# Designing a minibinder against a DUF2202 domain-containing protein

The target is a DUF2202 domain-containing protein from Cyanobacteriota.

Target sequence: MKRRCQQGHRQQGRRQQHRRRLGATGLCRMAFLASASPISASSSLDERTQQAMIDAMNDEYQARALYTAVIEKYGAIQPFSNIIQSEERHAQRWHTLFTQCGLPIPEDTFAGNVKAPETLQAACEMAVETEIANVQMYDSFLEFVEEPELRATFTQFRNVSKNNHQPAFERCLSWFSSI

Starting binder sequence: MTLQELMRQLAREMREVGRRLGPEAYLDLVRHFLNYFFDNLDNATVEGLQAAMDAKMEEVEAKYA

Predicted starting complex, target first:
Amino acid sequence: MKRRCQQGHRQQGRRQQHRRRLGATGLCRMAFLASASPISASSSLDERTQQAMIDAMNDEYQARALYTAVIEKYGAIQPFSNIIQSEERHAQRWHTLFTQCGLPIPEDTFAGNVKAPETLQAACEMAVETEIANVQMYDSFLEFVEEPELRATFTQFRNVSKNNHQPAFERCLSWFSSI
Amino acid sequence: MTLQELMRQLAREMREVGRRLGPEAYLDLVRHFLNYFFDNLDNATVEGLQAAMDAKMEEVEAKYA
Repeated sequence: MKRRCQQGHRQQGRRQQHRRRLGATGLCRMAFLASASPISASSSLDERTQQAMIDAMNDEYQARALYTAVIEKYGAIQPFSNIIQSEERHAQRWHTLFTQCGLPIPEDTFAGNVKAPETLQAACEMAVETEIANVQMYDSFLEFVEEPELRATFTQFRNVSKNNHQPAFERCLSWFSSI
Repeated sequence: MTLQELMRQLAREMREVGRRLGPEAYLDLVRHFLNYFFDNLDNATVEGLQAAMDAKMEEVEAKYA
């Protein structure tokens, strides 16, 4: 239902019996061996889907690092100060999904390693490009990822980028271009 | 005067203040302008923008002059 990695998800069309939890449709839960064992989502998600999750989280890390760098250089400035909060929520959502799937959480190698552009106009330009690339990335994952909770998460985050973040940065860029 | 005309006038005024009082004064003004604009979006008015920026320019003059 909500964007949650199934805690067992996956299907689990394995030969092992999966006990559905009351009120939960686990996404990335491992089947318990024989009687009960920890569920490992890595065994129920194919590698291409796991890689899509990794790429998604790294893309969110990159956006967060860029917007953080802009705020550090230029101060709490819109639309960056609002949108960074959204990027934090998206990163937290991915952290939850990786945990629910039993997957190792990718390390954030982008924090502190992205330089803010030399002007606010360039920052708005780069932010527009970042959001467009994010939309394209999620659209490509939706061509092959089958898990319902992952598809819902990709769709939600894609729509936030396309319908909220991208237009906000485009307004910022448009103001600088008109002066 | 339209909102667009005021925005262009303020851009010129902010750059003039920045030339006189330095890049930190300019950044304070631009930050305040962008924050007003995004806090109000479609509800931004000529009167509201003018008032917000007049107050901020007075503050910046006192702080950096």

All structures and binding effects described here are computed, and none has been measured.

Design 1. The starting binder, our first reference, receives Val17→Ala, Phe33→Met and Phe38→Met. Val17, in helix 1, has no steady target contact. In helix 2, Phe33 rests on target Trp175, and Phe38 sits among target Gln78, Pro79, Ala168, Arg171 and Cys172. Are these mutations likely to strengthen binding? Prediction: No, they probably weaken it greatly. No reliable bound structure emerges, and this design alone cannot show which mutation is responsible.

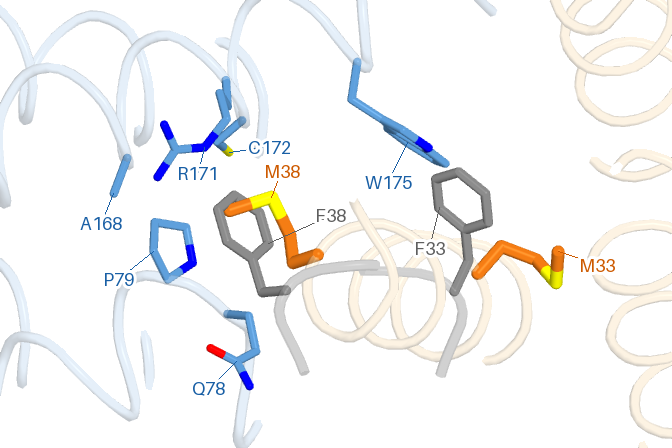
Phe38→Met and Phe33→Met, with old side chains gray, new ones orange, and target residues, including Pro79, Arg171 and Trp175, blue. Here and below, any dashes link polar atoms that lie close in one sampled model; the description keeps to bonds found in a majority of the models.

Design 2. Would Phe38→Met alone, replacing the ring beside target Pro79 and Cys172, be expected to leave the binder binding any differently from the reference? Prediction: Yes, far more weakly. The binder cannot be placed with confidence. Flexible methionine probably fills this pocket less well than a flat, rigid ring.

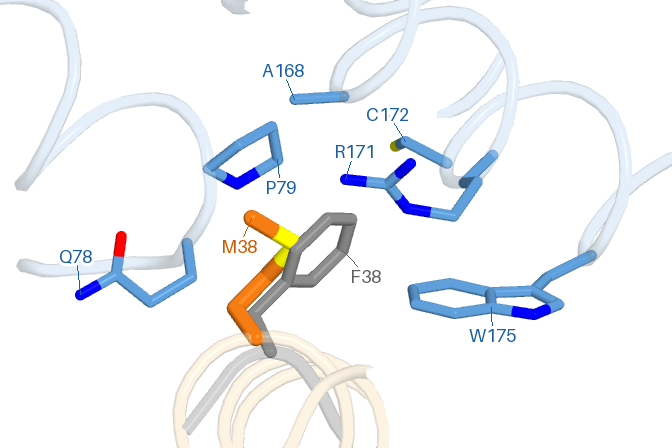
Phe38→Met among target Gln78, Pro79, Arg171 and Cys172.

Design 3. Ala11, in binder helix 1, leans on target Ile179. Should Ala11→Gly be considered a likely gain-of-binding variant? Prediction: Yes, it gains binding and becomes the reference. Gly11 only grazes Ile179, while binder Val30 now reaches target Phe176. Removing the methyl group may let the neighboring surfaces settle closer.

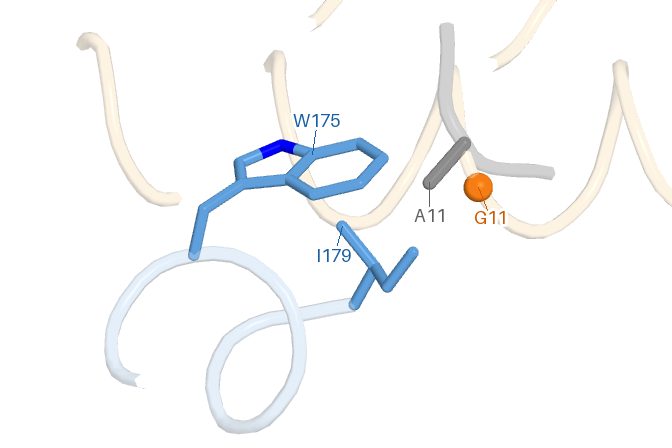
Ala11→Gly beside target Trp175 and Ile179.

Design 4. Arg31, in binder helix 2, hydrogen-bonds to the backbone of target Tyr74 and lies against target Ile77. Gain, loss or no change from Arg31→Tyr? Prediction: A large loss. No dependable complex is modelled. Tyrosine probably cannot reproduce the way arginine's long, flexible chain brings a hydrogen-bond donor to the backbone.

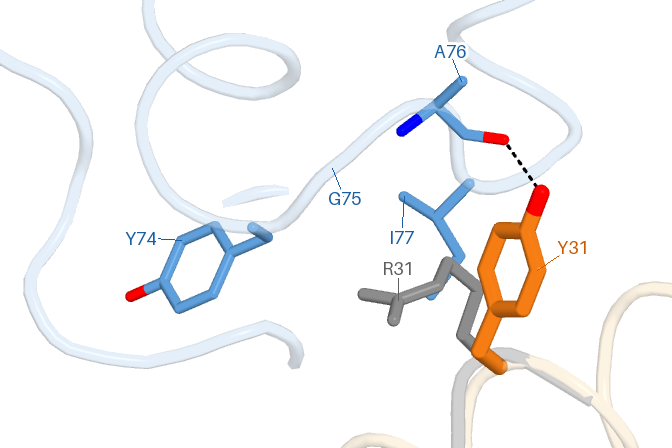
Arg31→Tyr beside target Tyr74, Gly75, Ala76 and Ile77.

Design 5. Arg31→Ile replaces the same link to target Tyr74 and Ile77 with a branched hydrocarbon. Could you say whether the binder is expected to attach better than before? Prediction: No, it attaches far less well. Its position on the target is uncertain. Isoleucine's side chain cannot donate a hydrogen bond, which suggests that nonpolar contact is not enough here.

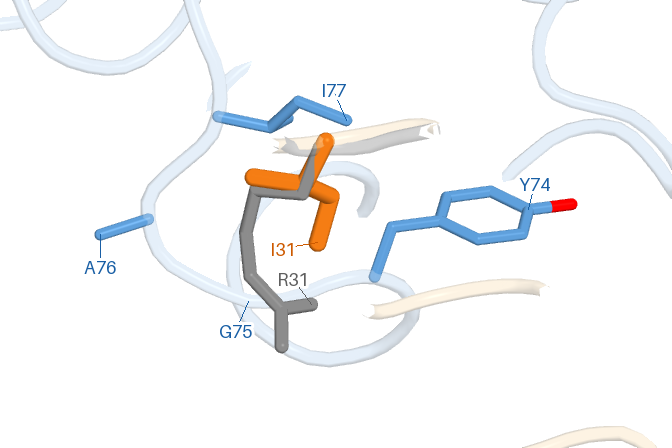
Arg31→Ile, laid onto the earlier design's pose, beside target Tyr74 and Ile77.

Design 6. Binder Arg15, in helix 1, brushes target Ile179, while Asn35, in helix 2, touches target Gln78 and hydrogen-bonds to its backbone. Are Arg15→Phe and Asn35→Ser likely to strengthen binding? Prediction: No, they probably weaken it. Phe15 finds no steady partner, and Ser35 hardly reaches Gln78. Binder Phe38 trades target Ala168 and Cys172 for Asn82. Serine may be too short for the backbone bond, though neither mutation is tested alone.

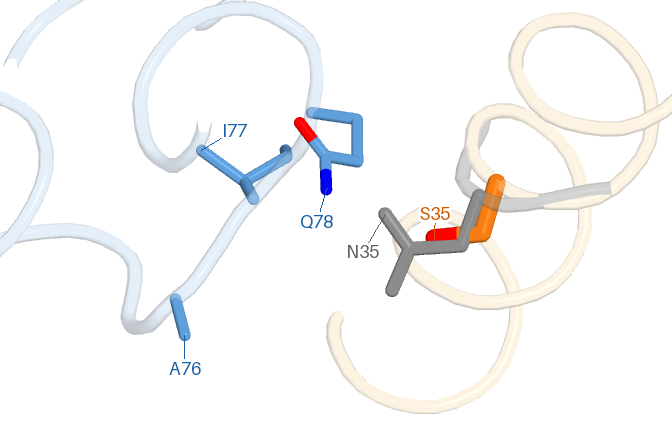
Asn35→Ser beside target Ala76, Ile77 and Gln78.

Design 7. Binder Phe38 spans the space between target Pro79 and the helix carrying Ala168 and Cys172. Would Phe38→Val be expected to change binding relative to the reference? Prediction: Yes, the binder binds far more weakly. There is no trustworthy bound arrangement to inspect, but valine is probably too short to bridge that space.

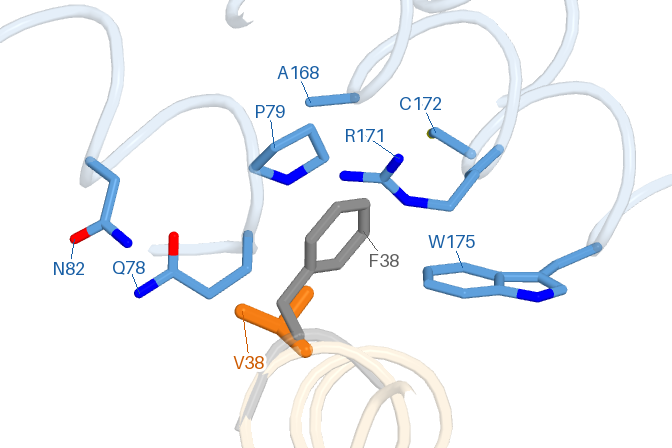
Phe38→Val among target Pro79, Asn82, Ala168 and Cys172.

Design 8. Phe38→Met again replaces the ring between target Pro79 and Cys172, now in a binder carrying Gly11. Should it be considered a likely gain-of-binding variant? Prediction: No, it loses binding. Met38 touches target Gln78, Pro79 and Trp175 but not Ala168, Arg171 or Cys172, and binder Asn35 stops resting on Gln78. Methionine appears to fill only part of the pocket.

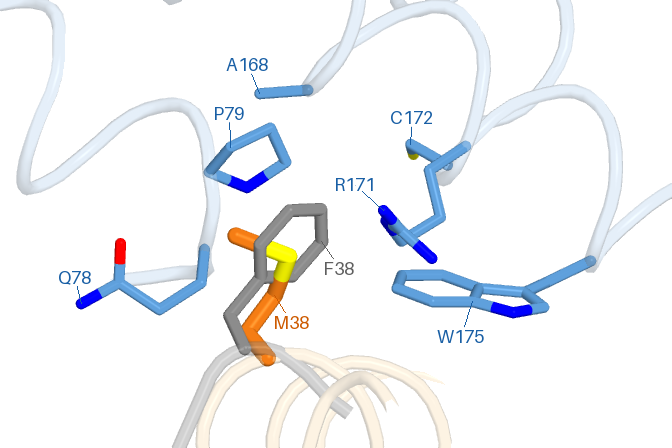
Phe38→Met with target Gln78, Pro79, Cys172 and Trp175.

Design 9. In binder helix 2, Leu27 lies against target Tyr74, and Phe38 occupies its pocket by target Pro79. Gain, loss or no change from Leu27→Trp with Phe38→Tyr? Prediction: A loss. Trp27 keeps Tyr74 and adds target Leu120. Tyr38 touches target Gln78, Pro79 and Trp175 and hydrogen-bonds to the backbones of Ala168 and Cys172. Binder Asp39 gains a hydrogen bond to Gln78, while binder Met7 leaves Trp175. These contacts do not readily explain the loss, although burying a hydroxyl group may carry a cost.

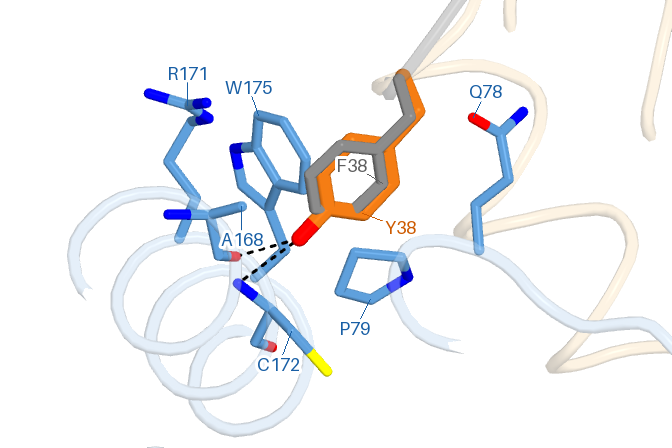
Phe38→Tyr among target Gln78, Ala168, Cys172 and Trp175.

Design 10. Arg31→Trp puts a bulky ring where the binder meets the target's Tyr74 backbone and Ile77. Could you say whether the binder is likely to attach better afterward? Prediction: No, it attaches far less well. No convincing placement is found. As with tyrosine and isoleucine, the likely problem is losing arginine's reach and hydrogen-bonding geometry.

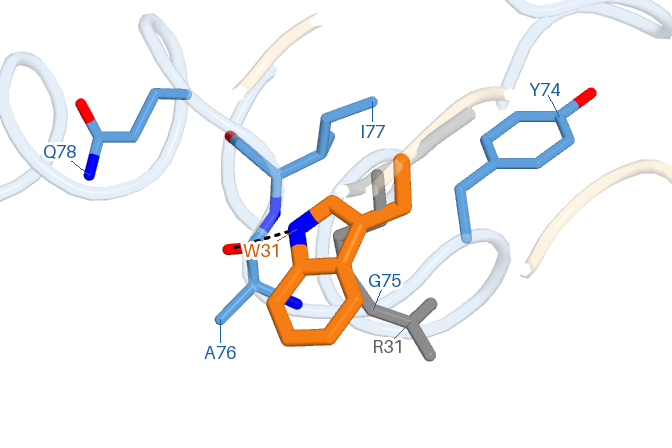
Arg31→Trp beside target Tyr74, Ile77 and Gln78.

Design 11. Binder Met7, in helix 1, and Phe33 and Phe37, in helix 2, all touch target Trp175. Are Met7→Glu, Phe33→Met and Phe37→His likely to strengthen binding? Prediction: Yes, likely by a large margin, and all three enter the reference. Glu7 skims target Trp175, Ser178 and Ile179, while Met33 and His37 stay against Trp175. His37 also touches and hydrogen-bonds to target Arg171, which gains contact with binder Leu41 and a salt bridge to binder Asp42. Binder Asn35 loses its packing against target Gln78. The network around Arg171 plausibly explains the gain, but no single mutation can be credited.

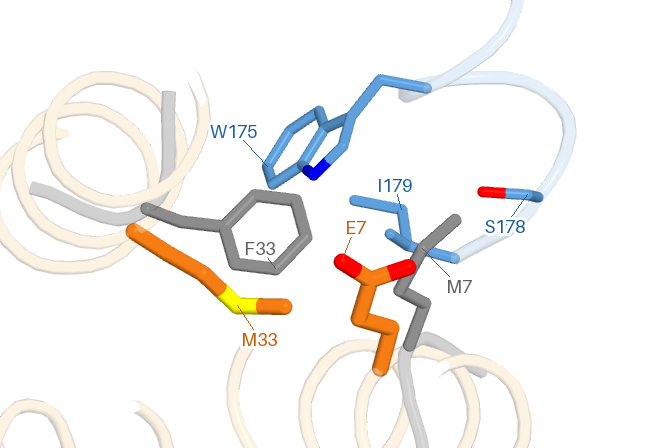
Met7→Glu and Phe33→Met near target Trp175, Ser178 and Ile179.

Design 12. Binder Arg15 now hydrogen-bonds to the backbone of target Ile179. In helix 2, Leu34 nestles among target Ile77, Trp175 and Phe176, and Phe38 holds its usual pocket. Would Arg15→Phe, Leu34→Val and Phe38→Met be expected to alter binding? Prediction: Yes, it becomes far weaker. The complex cannot be modelled reliably. Met38 is unfavorable alone in earlier designs, and shortening Leu34 or removing Arg15's bond may add to the damage.

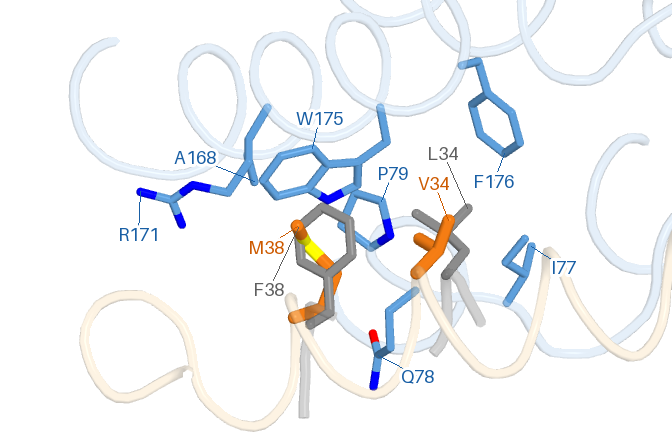
Phe38→Met and Leu34→Val near target Ile77, Pro79, Trp175 and Phe176.

Design 13. Binder Arg31 bonds to the target's Tyr74 backbone, Leu34 touches target Ile77, Trp175 and Phe176, and His37 bonds to target Arg171. Should Arg31→Ile, Leu34→Trp and His37→Asp together be considered a likely gain-of-binding variant? Prediction: No, it loses a great deal of binding. Ile31 makes only glancing contact. Trp34 bonds to the target's Gln78 backbone and extends to its Leu120, Cys124 and Cys172, while Asp37 bonds to Trp175 instead of Arg171. Binder Asn35 loses its backbone bonds, and Phe38 leaves target Pro79. The new contacts apparently cannot replace those given up.

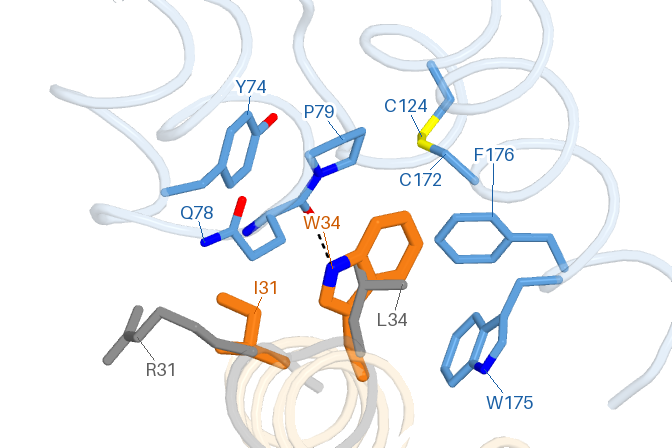
Leu34→Trp and Arg31→Ile near target Tyr74, Gln78, Cys124 and Trp175.

Design 14. Binder Arg15 bonds to the target backbone at Ile179, Asn35 does so at Ala76 and Gln78, and Leu27 touches target Tyr74. Gain, loss or no change from Arg15→Glu, Leu27→Ala and Asn35→Ile? Prediction: A large loss. No clear binding position remains. Removing hydrogen-bond donors while trimming a nonpolar contact probably costs too much, though each mutation's share is unknown.

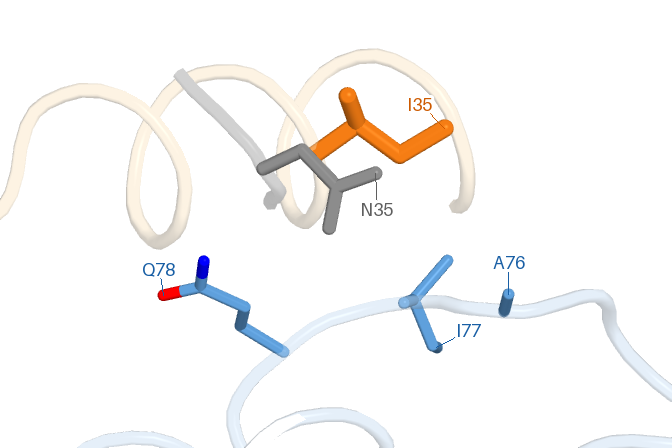
Asn35→Ile beside target Ala76, Ile77 and Gln78.

Design 15. Binder Met33 rests on target Trp175, and Asp42, in the loop after helix 2, forms a salt bridge with target Arg171. Could you say whether Met33→Val and Asp42→Tyr are expected to make the binder attach better? Prediction: No, it attaches less well. Val33 keeps Trp175, and Tyr42 lies against Arg171 without pairing with its charge. Binder His37 loses its hold on both target residues. Binder Glu7 and Met14 gain contacts with Trp175, and Phe38 with target Asn82, but these seem not to offset the disrupted Arg171 network.

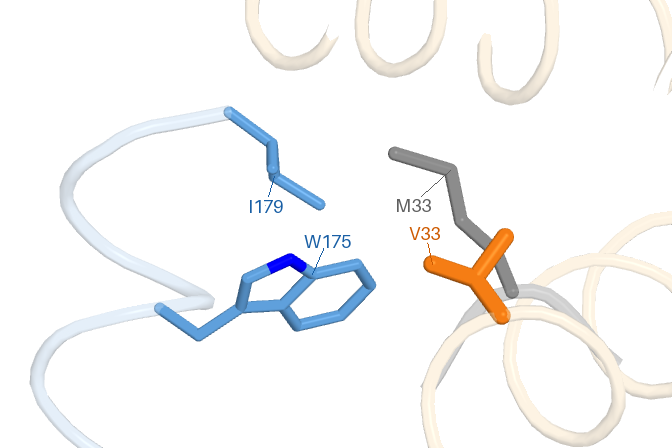
Met33→Val near target Trp175 and Ile179.

Design 16. Binder Phe38 still touches target Gln78, Pro79, Ala168, Arg171 and Cys172. Is Phe38→Trp likely to strengthen binding? Prediction: No, it probably weakens it greatly. Trp38 keeps Gln78 and Pro79 and reaches target Asn82, but loses the rest. Binder His37 parts from Arg171, and Val30 from target Trp175. The larger ring probably cannot fit the pocket and displaces its neighbors.

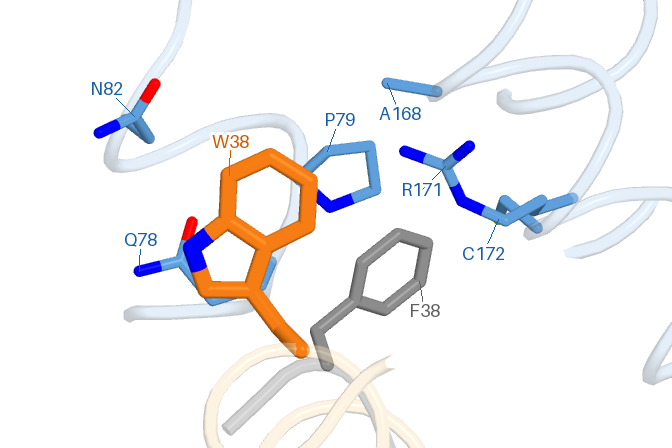
Phe38→Trp among target Gln78, Pro79, Asn82 and Arg171.

Design 17. Binder Arg8, in helix 1, grazes target Ser178 and Ile179. Val30, in helix 2, touches target Trp175 and Phe176, and loop residue Leu41 touches target Arg171. Would Arg8→Gln, Val30→Asn and Leu41→Trp be expected to leave binding any different? Prediction: Yes, far weaker. Gln8 bonds to the Ser178 backbone, Trp41 stays on Arg171, and Asn30 keeps only Phe176. Binder Leu27 and Leu34 add target Leu120 and Cys172, respectively. Polar asparagine may suit the aromatic patch poorly, but its effect is not isolated.

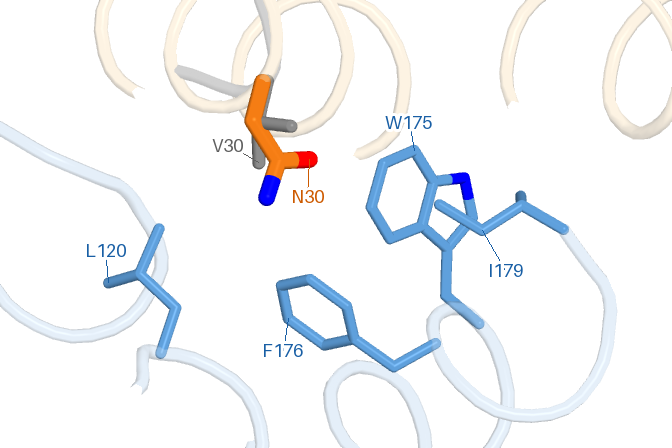
Val30→Asn near target Leu120, Trp175, Phe176 and Ile179.

Design 18. Neither binder Val17, in helix 1, nor Met53, in helix 3, touches the target steadily. Should Val17→Ala with Met53→Phe be considered a likely gain-of-binding variant? Prediction: Yes, it gains binding and becomes the reference. Neither new residue makes steady target contact, although binder Asn35 now rests against target Ile77. The contacts do not clearly explain the gain, which might reflect a change in how the binder's helices fit together.

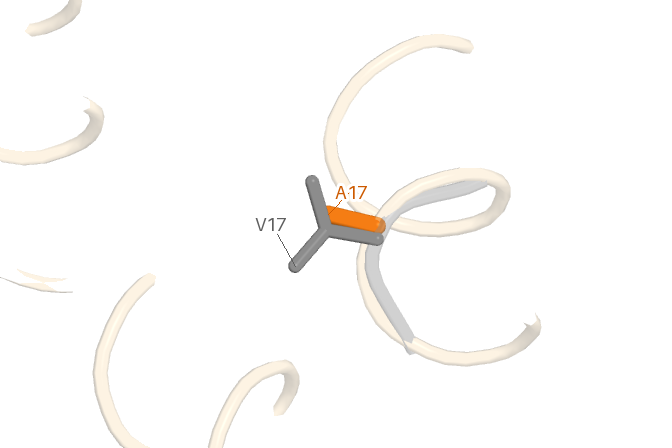
Val17→Ala, with no target residue close enough to be drawn.

Design 18 is the best overall and is predicted to bind far better than the starting binder, with a confidently modelled interface. It carries Met7→Glu, Ala11→Gly, Val17→Ala, Phe33→Met, Phe37→His and Met53→Phe.

Final binder sequence: MTLQELERQLGREMREAGRRLGPEAYLDLVRHMLNYHFDNLDNATVEGLQAAFDAKMEEVEAKYA

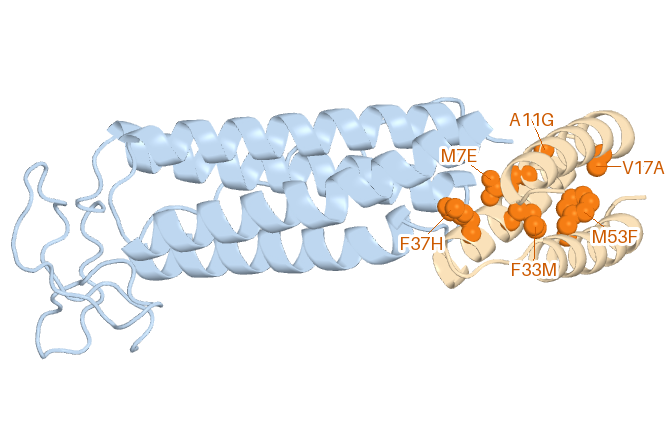
The whole final complex, with the target pale blue, the binder pale orange and side chains that differ from the start as orange spheres.

The predictions favor an interface carried by binder helix 2 and the loop after it. The clearest preferences are phenylalanine at position 38, fitted between target Pro79 and Cys172, and arginine at 31, reaching the target's Tyr74 backbone. Combined mutations suggest further preferences: nonpolar Val30, Met33 and Leu34 at the target's Trp175 and Phe176 patch, Leu27 on target Tyr74, and Asn35 bonding to the target backbone at Ala76 and Gln78. Around target Arg171, they favor a hydrogen bond from His37, packing from Leu41 and a negative charge from Asp42. In helix 1, glycine is favored over alanine at 11.

The predictions disfavor smaller, more flexible or bulkier replacements for binder Phe38, and aromatic or branched nonpolar replacements for Arg31. They also disfavor combinations that give up the backbone bonds or the Arg171 network, even when new contacts form elsewhere.